# Side-chain edits in a minibinder against a bacterial glutaredoxin

The surface covered by this binder surrounds the Cys-Pro-Tyr-Cys motif of a bacterial glutaredoxin. Its loops and helices present small polar and hydrophobic side chains, along with lysine, arginine and acidic residues.

Target sequence: MGTQKSKQENNIKIDIYTTSSCPYCDRAKMLLKNKKAPFNELNAEDVDIRGEMVQRSGGKKSVPQIFINDEHIGGCDDLYALDREGKLDQKLGLN

Starting sequence of the 64-residue binder: SDDELVEEVVEYLQRRYPDKEISREEVRDWVEDVREDGKDREDILEVVRADAEYVAEMVAVPAQ

Every structure and binding effect described here was computed rather than measured. Each variant was made from the working design, the best one so far, and compared with it. The starting design could not be placed reliably on the target, so its contacts were unknown.

## D51F

Binder Asp51, in the loop between helices 3 and 4, became phenylalanine. After this edit, the binder was predicted to hold the target more loosely than the working design did. The variant also lacked a reliable placement, so no contact explained the loss.

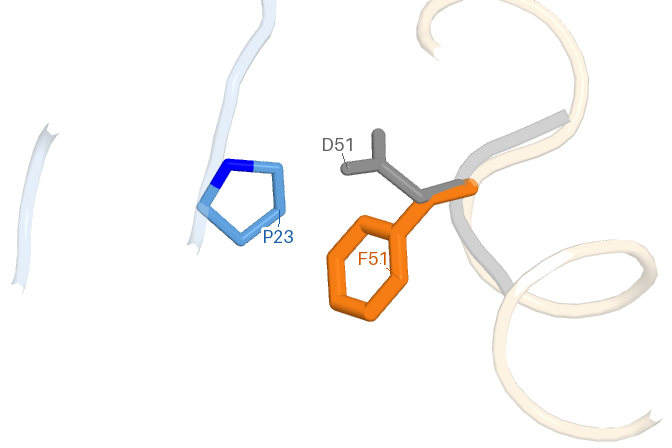
D51F near target Pro23, with the old binder overlaid on the new pose, the old side chain gray, the new one orange and target residues blue. The close-ups each come from a single predicted structure, whose polar contacts are dashed; a bond that most other predictions lack is treated as absent in the text.

## E36D

Binder Glu36, in helix 2, was shortened to aspartate. In predicted binding, this was neither a gain nor a loss, and the edit was not kept. Asp36 only grazed target Lys60, and keeping the same charge probably changed little.

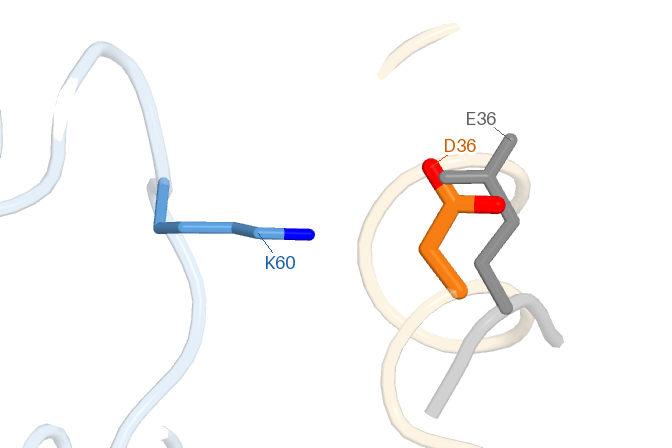
E36D beside target Lys60.

## Y12F+V31I+A52P+Y54F

Binder Tyr12 in helix 1 and Tyr54 in helix 4 lost their hydroxyls, Val31 in helix 2 grew to isoleucine, and Ala52 in helix 4 became proline. The result was a predicted loss of affinity. With no dependable model of the complex, the cause remained open.

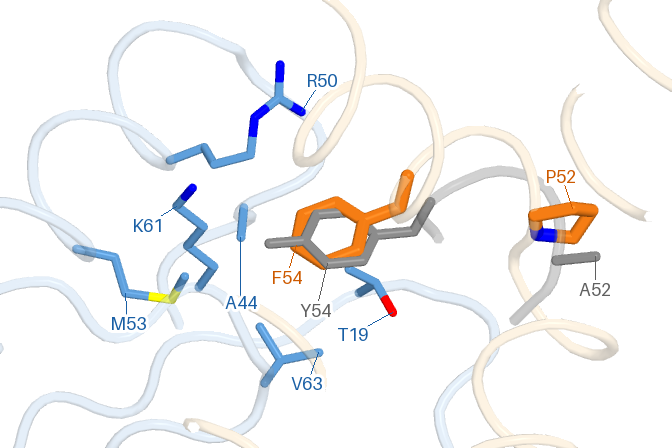
Y54F and A52P with target Thr19, Ala44, Arg50, Lys61 and Val63.

## D37S+K39R+D51P+E57M

The binder gave up three acids, Asp37 in helix 2, loop residue Asp51 and Glu57 in helix 4, while its loop residue Lys39 became arginine. Its modelled grip was looser than the working design's. Placement remained uncertain, offering no explanation, and the start stayed the working design.

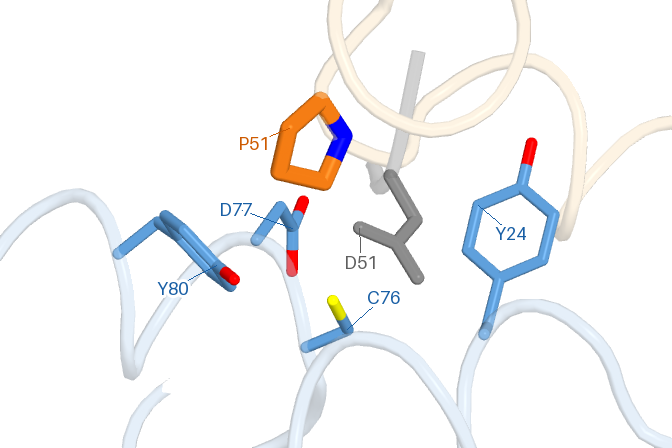
D51P near target Tyr24, Cys76, Asp77 and Tyr80, with the old binder overlaid on the new pose.

## V34L+E36D+D37E+D43E

In binder helix 2, Val34 and Asp37 lengthened and Glu36 shortened, while Asp43 lengthened in helix 3. For predicted binding, this was an improvement, and all four edits entered the working design.

Leu34 brushed target Ser62, Glu43 brushed target Tyr24, and Asp36 had no lasting partner. Glu37 lay near target Asp77 and Asp78, where like charges should repel. These contacts did not readily explain the gain, and no single edit could be credited.

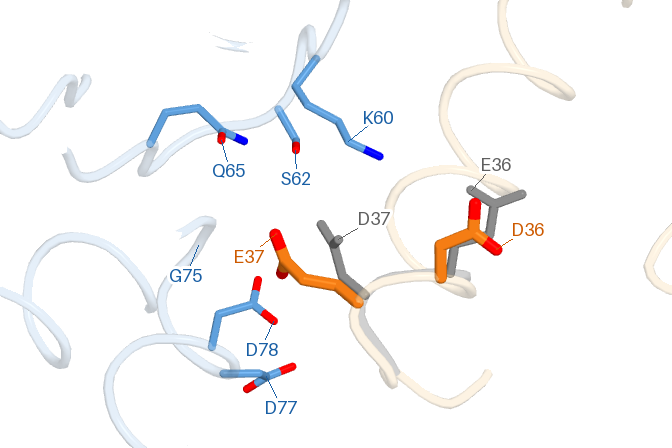
D37E and E36D with target Lys60, Ser62, Asp77 and Asp78.

## Y54Q

Glutamine replaced binder Tyr54, which had rested against target Thr19, Ala44, Arg50 and Val63 and hydrogen-bonded to the backbone of target Lys61. Predicted affinity fell sharply, and the binder no longer had a clear position. Glutamine can form hydrogen bonds, but probably could not replace the ring's broad packing surface.

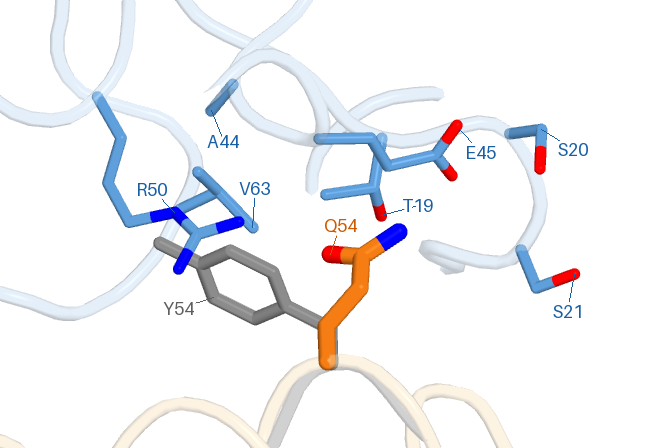
Y54Q overlaid on the earlier pose, near target Thr19, Ala44, Arg50 and Val63.

## L34Y+E46F+D51A+E57R

Before these edits, binder Leu34 had grazed target Ser62, and Glu46 in helix 3 had hydrogen-bonded to target Tyr24. Binder Asp51 had hydrogen-bonded to target Thr19 and touched Ser21, while binder Glu57 had formed a salt bridge with target Arg50. Afterward, the binder was predicted to hold on far more loosely.

No reliable complex emerged. Removing two hydrogen-bonding groups and reversing a paired charge were plausible causes, though their effects could not be separated.

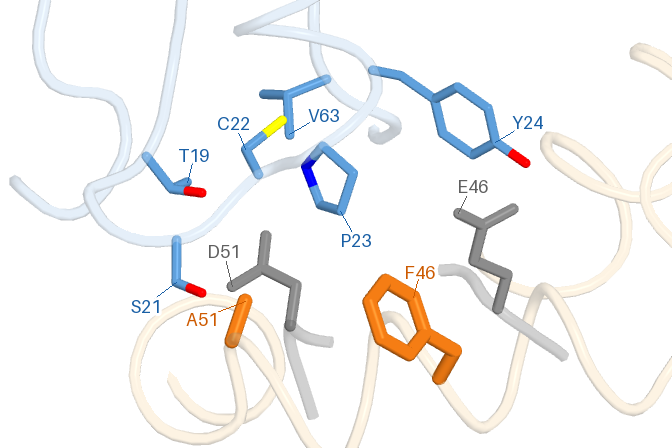
D51A and E46F with target Thr19, Ser21, Pro23 and Tyr24.

## W30Y

Tyrosine replaced binder Trp30 in helix 2, which had made only glancing contact with target Ser62. In predicted binding, this was a large improvement, and the variant became the working design.

Tyr30 settled against target Lys61 and Ser62, suggesting that the smaller ring fitted this loop better than the bulky indole. A larger side chain does not necessarily make more contact.

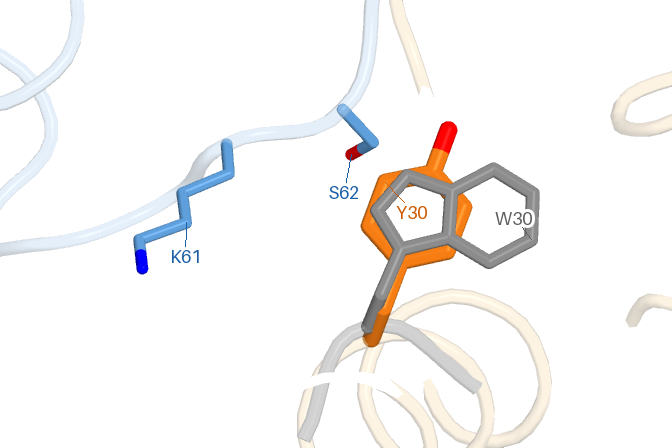
W30Y beside target Lys61 and Ser62.

## D33Q+G38F+E43D+D51N

Binder Asp33, in helix 2, had formed a salt bridge with target Lys60. Loop residue Gly38 and Glu43 of the binder had skimmed target Asp77 and Tyr24, respectively, and its Asp51 had bonded to target Thr19 near the like-charged Glu45. Editing all four brought a large predicted affinity loss.

The variant's placement was uncertain. Losing the salt bridge or the glycine's flexibility may have contributed, as may neutralizing Asp51.

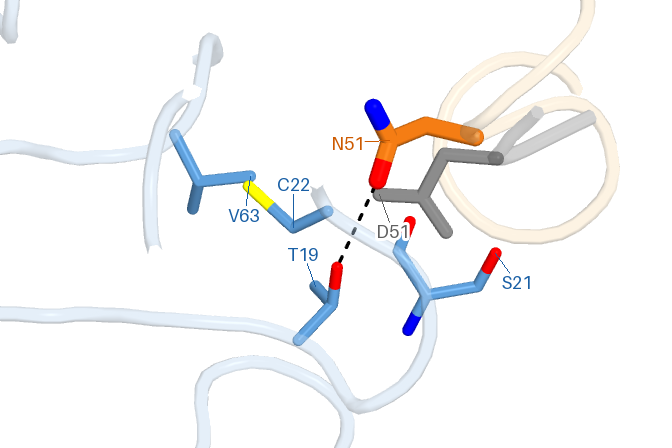
D51N with target Thr19, Ser21, Cys22 and Val63.

## M58D

Aspartate replaced binder Met58 in helix 4, which had lain against target Arg50 and Lys61. The expected hold on the target became far looser, with no trustworthy placement. An acid beside two basic residues looks attractive, but arginine and lysine also have long hydrocarbon stems, which methionine probably covered better.

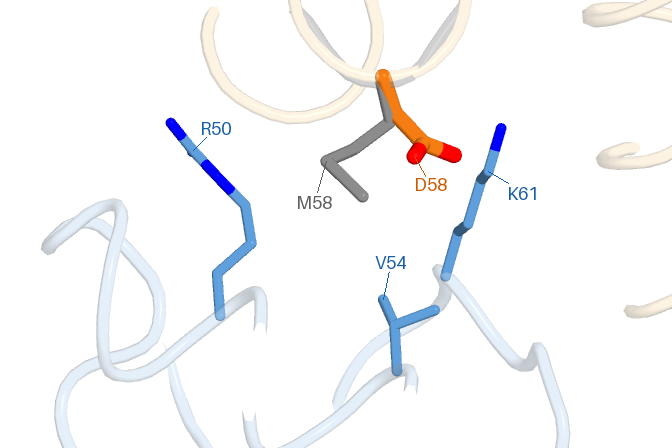
M58D overlaid on the earlier pose, near target Arg50, Val54 and Lys61.

## Y54R

Arginine replaced binder Tyr54, which in this working design touched target Thr19, Ala44 and Val63 and bonded to the Lys61 backbone. For computed binding, this was a large step backward. New contacts could not be assigned, but a flexible, charged chain probably suited this partly hydrophobic patch poorly.

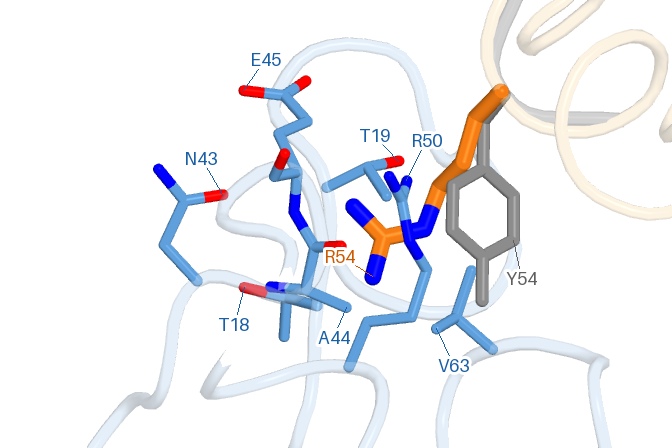
Y54R overlaid on the earlier pose, near target Thr19, Ala44, Glu45 and Arg50.

## Y30W+K39F+D51F+M58W

Large aromatics replaced four binder residues. Tyr30 had contacted target Lys61 and Ser62, Asp51 target Thr19 and Ser21, and Met58 target Arg50 and Lys61. Binder Lys39 had leaned on target Tyr24 and formed a salt bridge with target Asp77. Predicted affinity dropped steeply.

The complex was poorly defined. Undoing W30Y likely contributed, and lost polar contacts may have added to the cost.

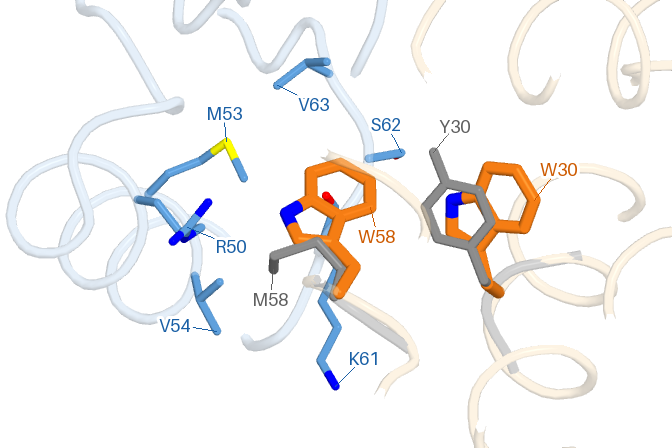
M58W and Y30W overlaid on the earlier pose, near target Arg50, Lys61 and Ser62.

## L34P+E37N+E43D+Y54I

Binder Leu34 had rested against target Ser62, to which binder Glu37 had hydrogen-bonded. Glu43 had grazed target Tyr24, and Tyr54 had covered the patch around target Val63. After these edits, the binder was predicted to grip far more loosely.

It found no dependable position. Proline may have disrupted helix 2, and isoleucine lacks both tyrosine's ring and its hydroxyl.

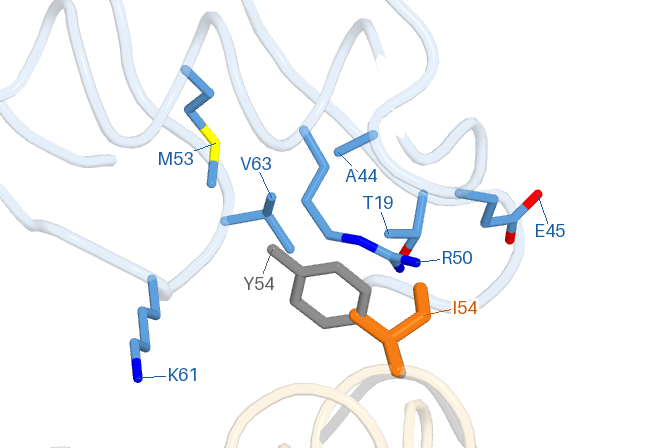
Y54I overlaid on the earlier pose, near target Thr19, Ala44, Lys61 and Val63.

## Y54L

Leucine replaced binder Tyr54, the residue facing target Thr19, Ala44, Val63 and the Lys61 backbone. In modelled binding, this was a major setback, and placement became uncertain. Hydrophobicity alone was apparently insufficient, as leucine's side chain is neither flat nor able to hydrogen-bond.

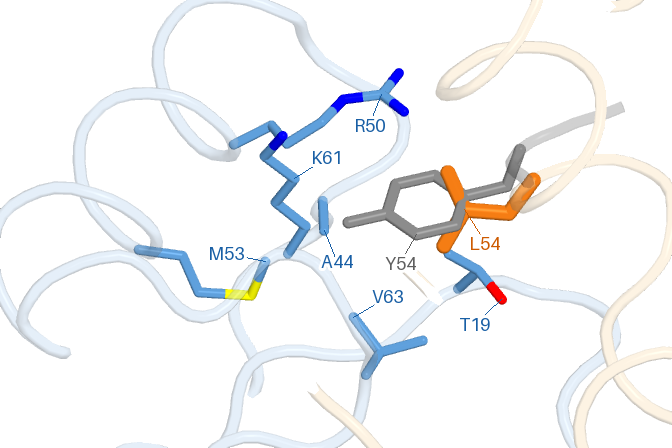
Y54L with target Thr19, Ala44, Lys61 and Val63.

## E26Q+L34I+A50R+D51N

Binder Glu26, in helix 2, had formed a salt bridge with target Lys61, and binder Ala50, in helix 3, had sat against target Pro23. Leu34 had touched target Ser62, and Asp51 target Thr19 and Ser21. The variant showed a large predicted loss of affinity.

Its contacts could not be established. Arginine may have crowded target Pro23, and glutamine could not keep the salt bridge, but neither edit was tested alone.

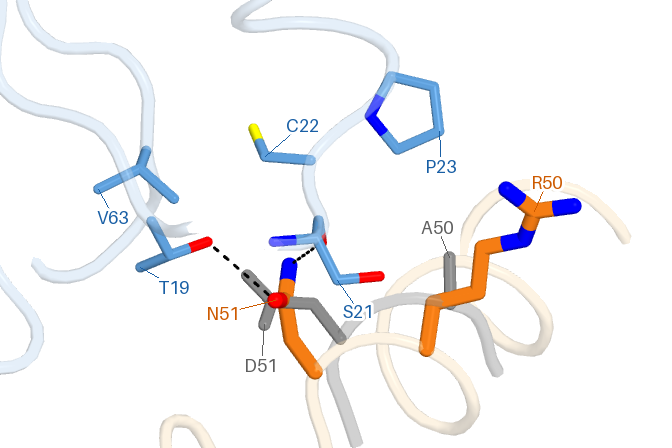
D51N and A50R with target Thr19, Ser21 and Pro23.

## E37D+D40S+I44V+A52P

Binder Glu37 had hydrogen-bonded to target Ser62 near target Asp77. The binder's Asp40 in a loop, Ile44 in helix 3 and Ala52 had made no persistent target contact. With these edits, the predicted hold was far looser.

Asp37 lacked the hydrogen bond and lay near target Asp77 and Asp78, while the other three still had no steady partner. Binder Ala50 gained a backbone hydrogen bond to target Ser21. The shorter acid may have kept the repulsion without the compensating bond, though changes within the binder could also have mattered.

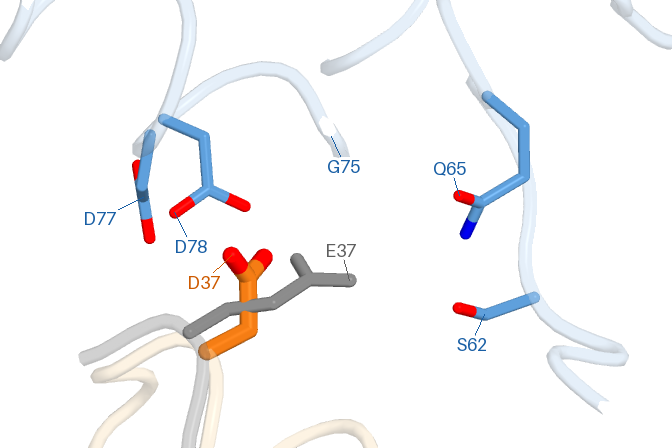
E37D with target Ser62, Asp77 and Asp78.

## Y54N

Asparagine replaced binder Tyr54, which had spanned target Thr19, Ala44 and Val63 and reached the Lys61 backbone. For predicted binding, this was a long step backward.

Asn54 touched target Thr19 and Glu45 but lacked the backbone bond. Binder Glu46 also lost its hydrogen bond to target Tyr24, and binder Glu57 its salt bridge with target Arg50. This suggested that tyrosine helped seat the wider interface.

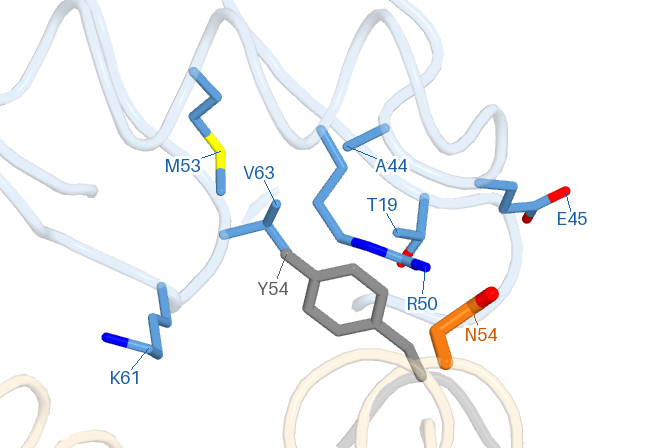
Y54N with target Thr19, Glu45, Arg50 and Lys61.

## D51V

Valine replaced binder Asp51, which had hydrogen-bonded to target Thr19 and touched Ser21, close to target Glu45. Computed affinity fell greatly, leaving no reliable placement. The aspartate's polar contact was probably worth more than any relief from charge repulsion.

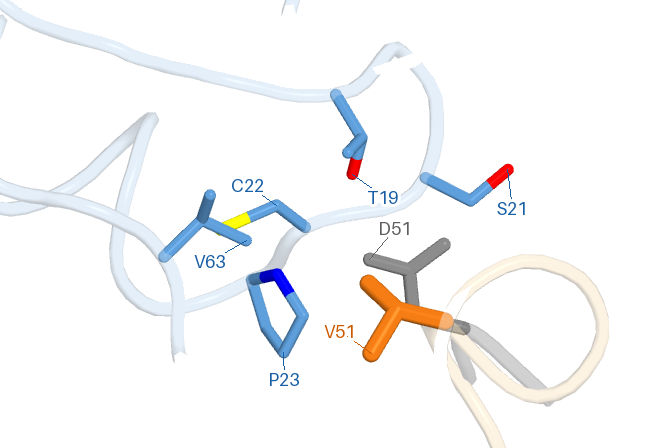
D51V overlaid on the earlier pose, near target Thr19, Ser21 and Pro23.

## The final design and what the target wants

The best design carried W30Y+V34L+E36D+D37E+D43E. It had a confidently modelled interface and was predicted to bind far better than the start.

Final sequence: SDDELVEEVVEYLQRRYPDKEISREEVRDYVEDLRDEGKDREEILEVVRADAEYVAEMVAVPAQ

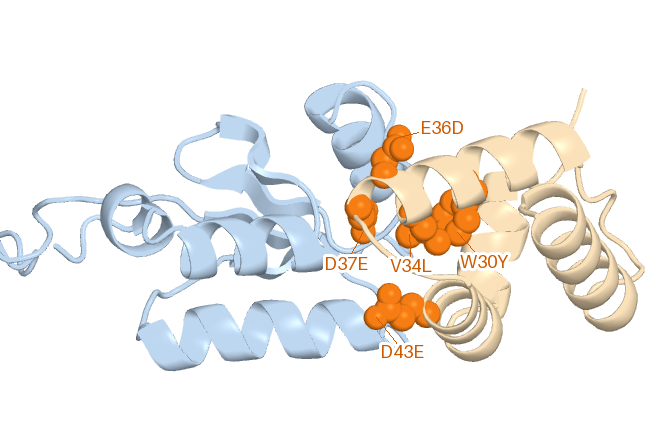
The final complex, with the target pale blue, the binder pale orange and side chains that differ from the start as orange spheres.

Single edits gave the clearest guidance. The predictions favored tyrosine over tryptophan at binder position 30, against target Lys61 and Ser62. At 54 they favored tyrosine, combining ring packing with a hydrogen bond to the target backbone, over glutamine, arginine, leucine or asparagine. They preferred a hydrogen-bonding aspartate at 51 to valine or phenylalanine, and methionine at 58 to aspartate.

Support elsewhere was less direct, coming from combined edits and the final model. Binder Glu26, Asp33, Glu57 and Lys39 paired with target Lys61, Lys60, Arg50 and Asp77, respectively. Binder Glu37 and Glu46 hydrogen-bonded to target Ser62 and Tyr24, while binder Leu34, Val47 and Ala50 gave nonpolar contact with target Ser62, Tyr24 and Pro23. The predictions favored keeping these charges and side-chain lengths, and avoiding combinations that stripped polar contacts, added bulk at the interface or put proline in a helix.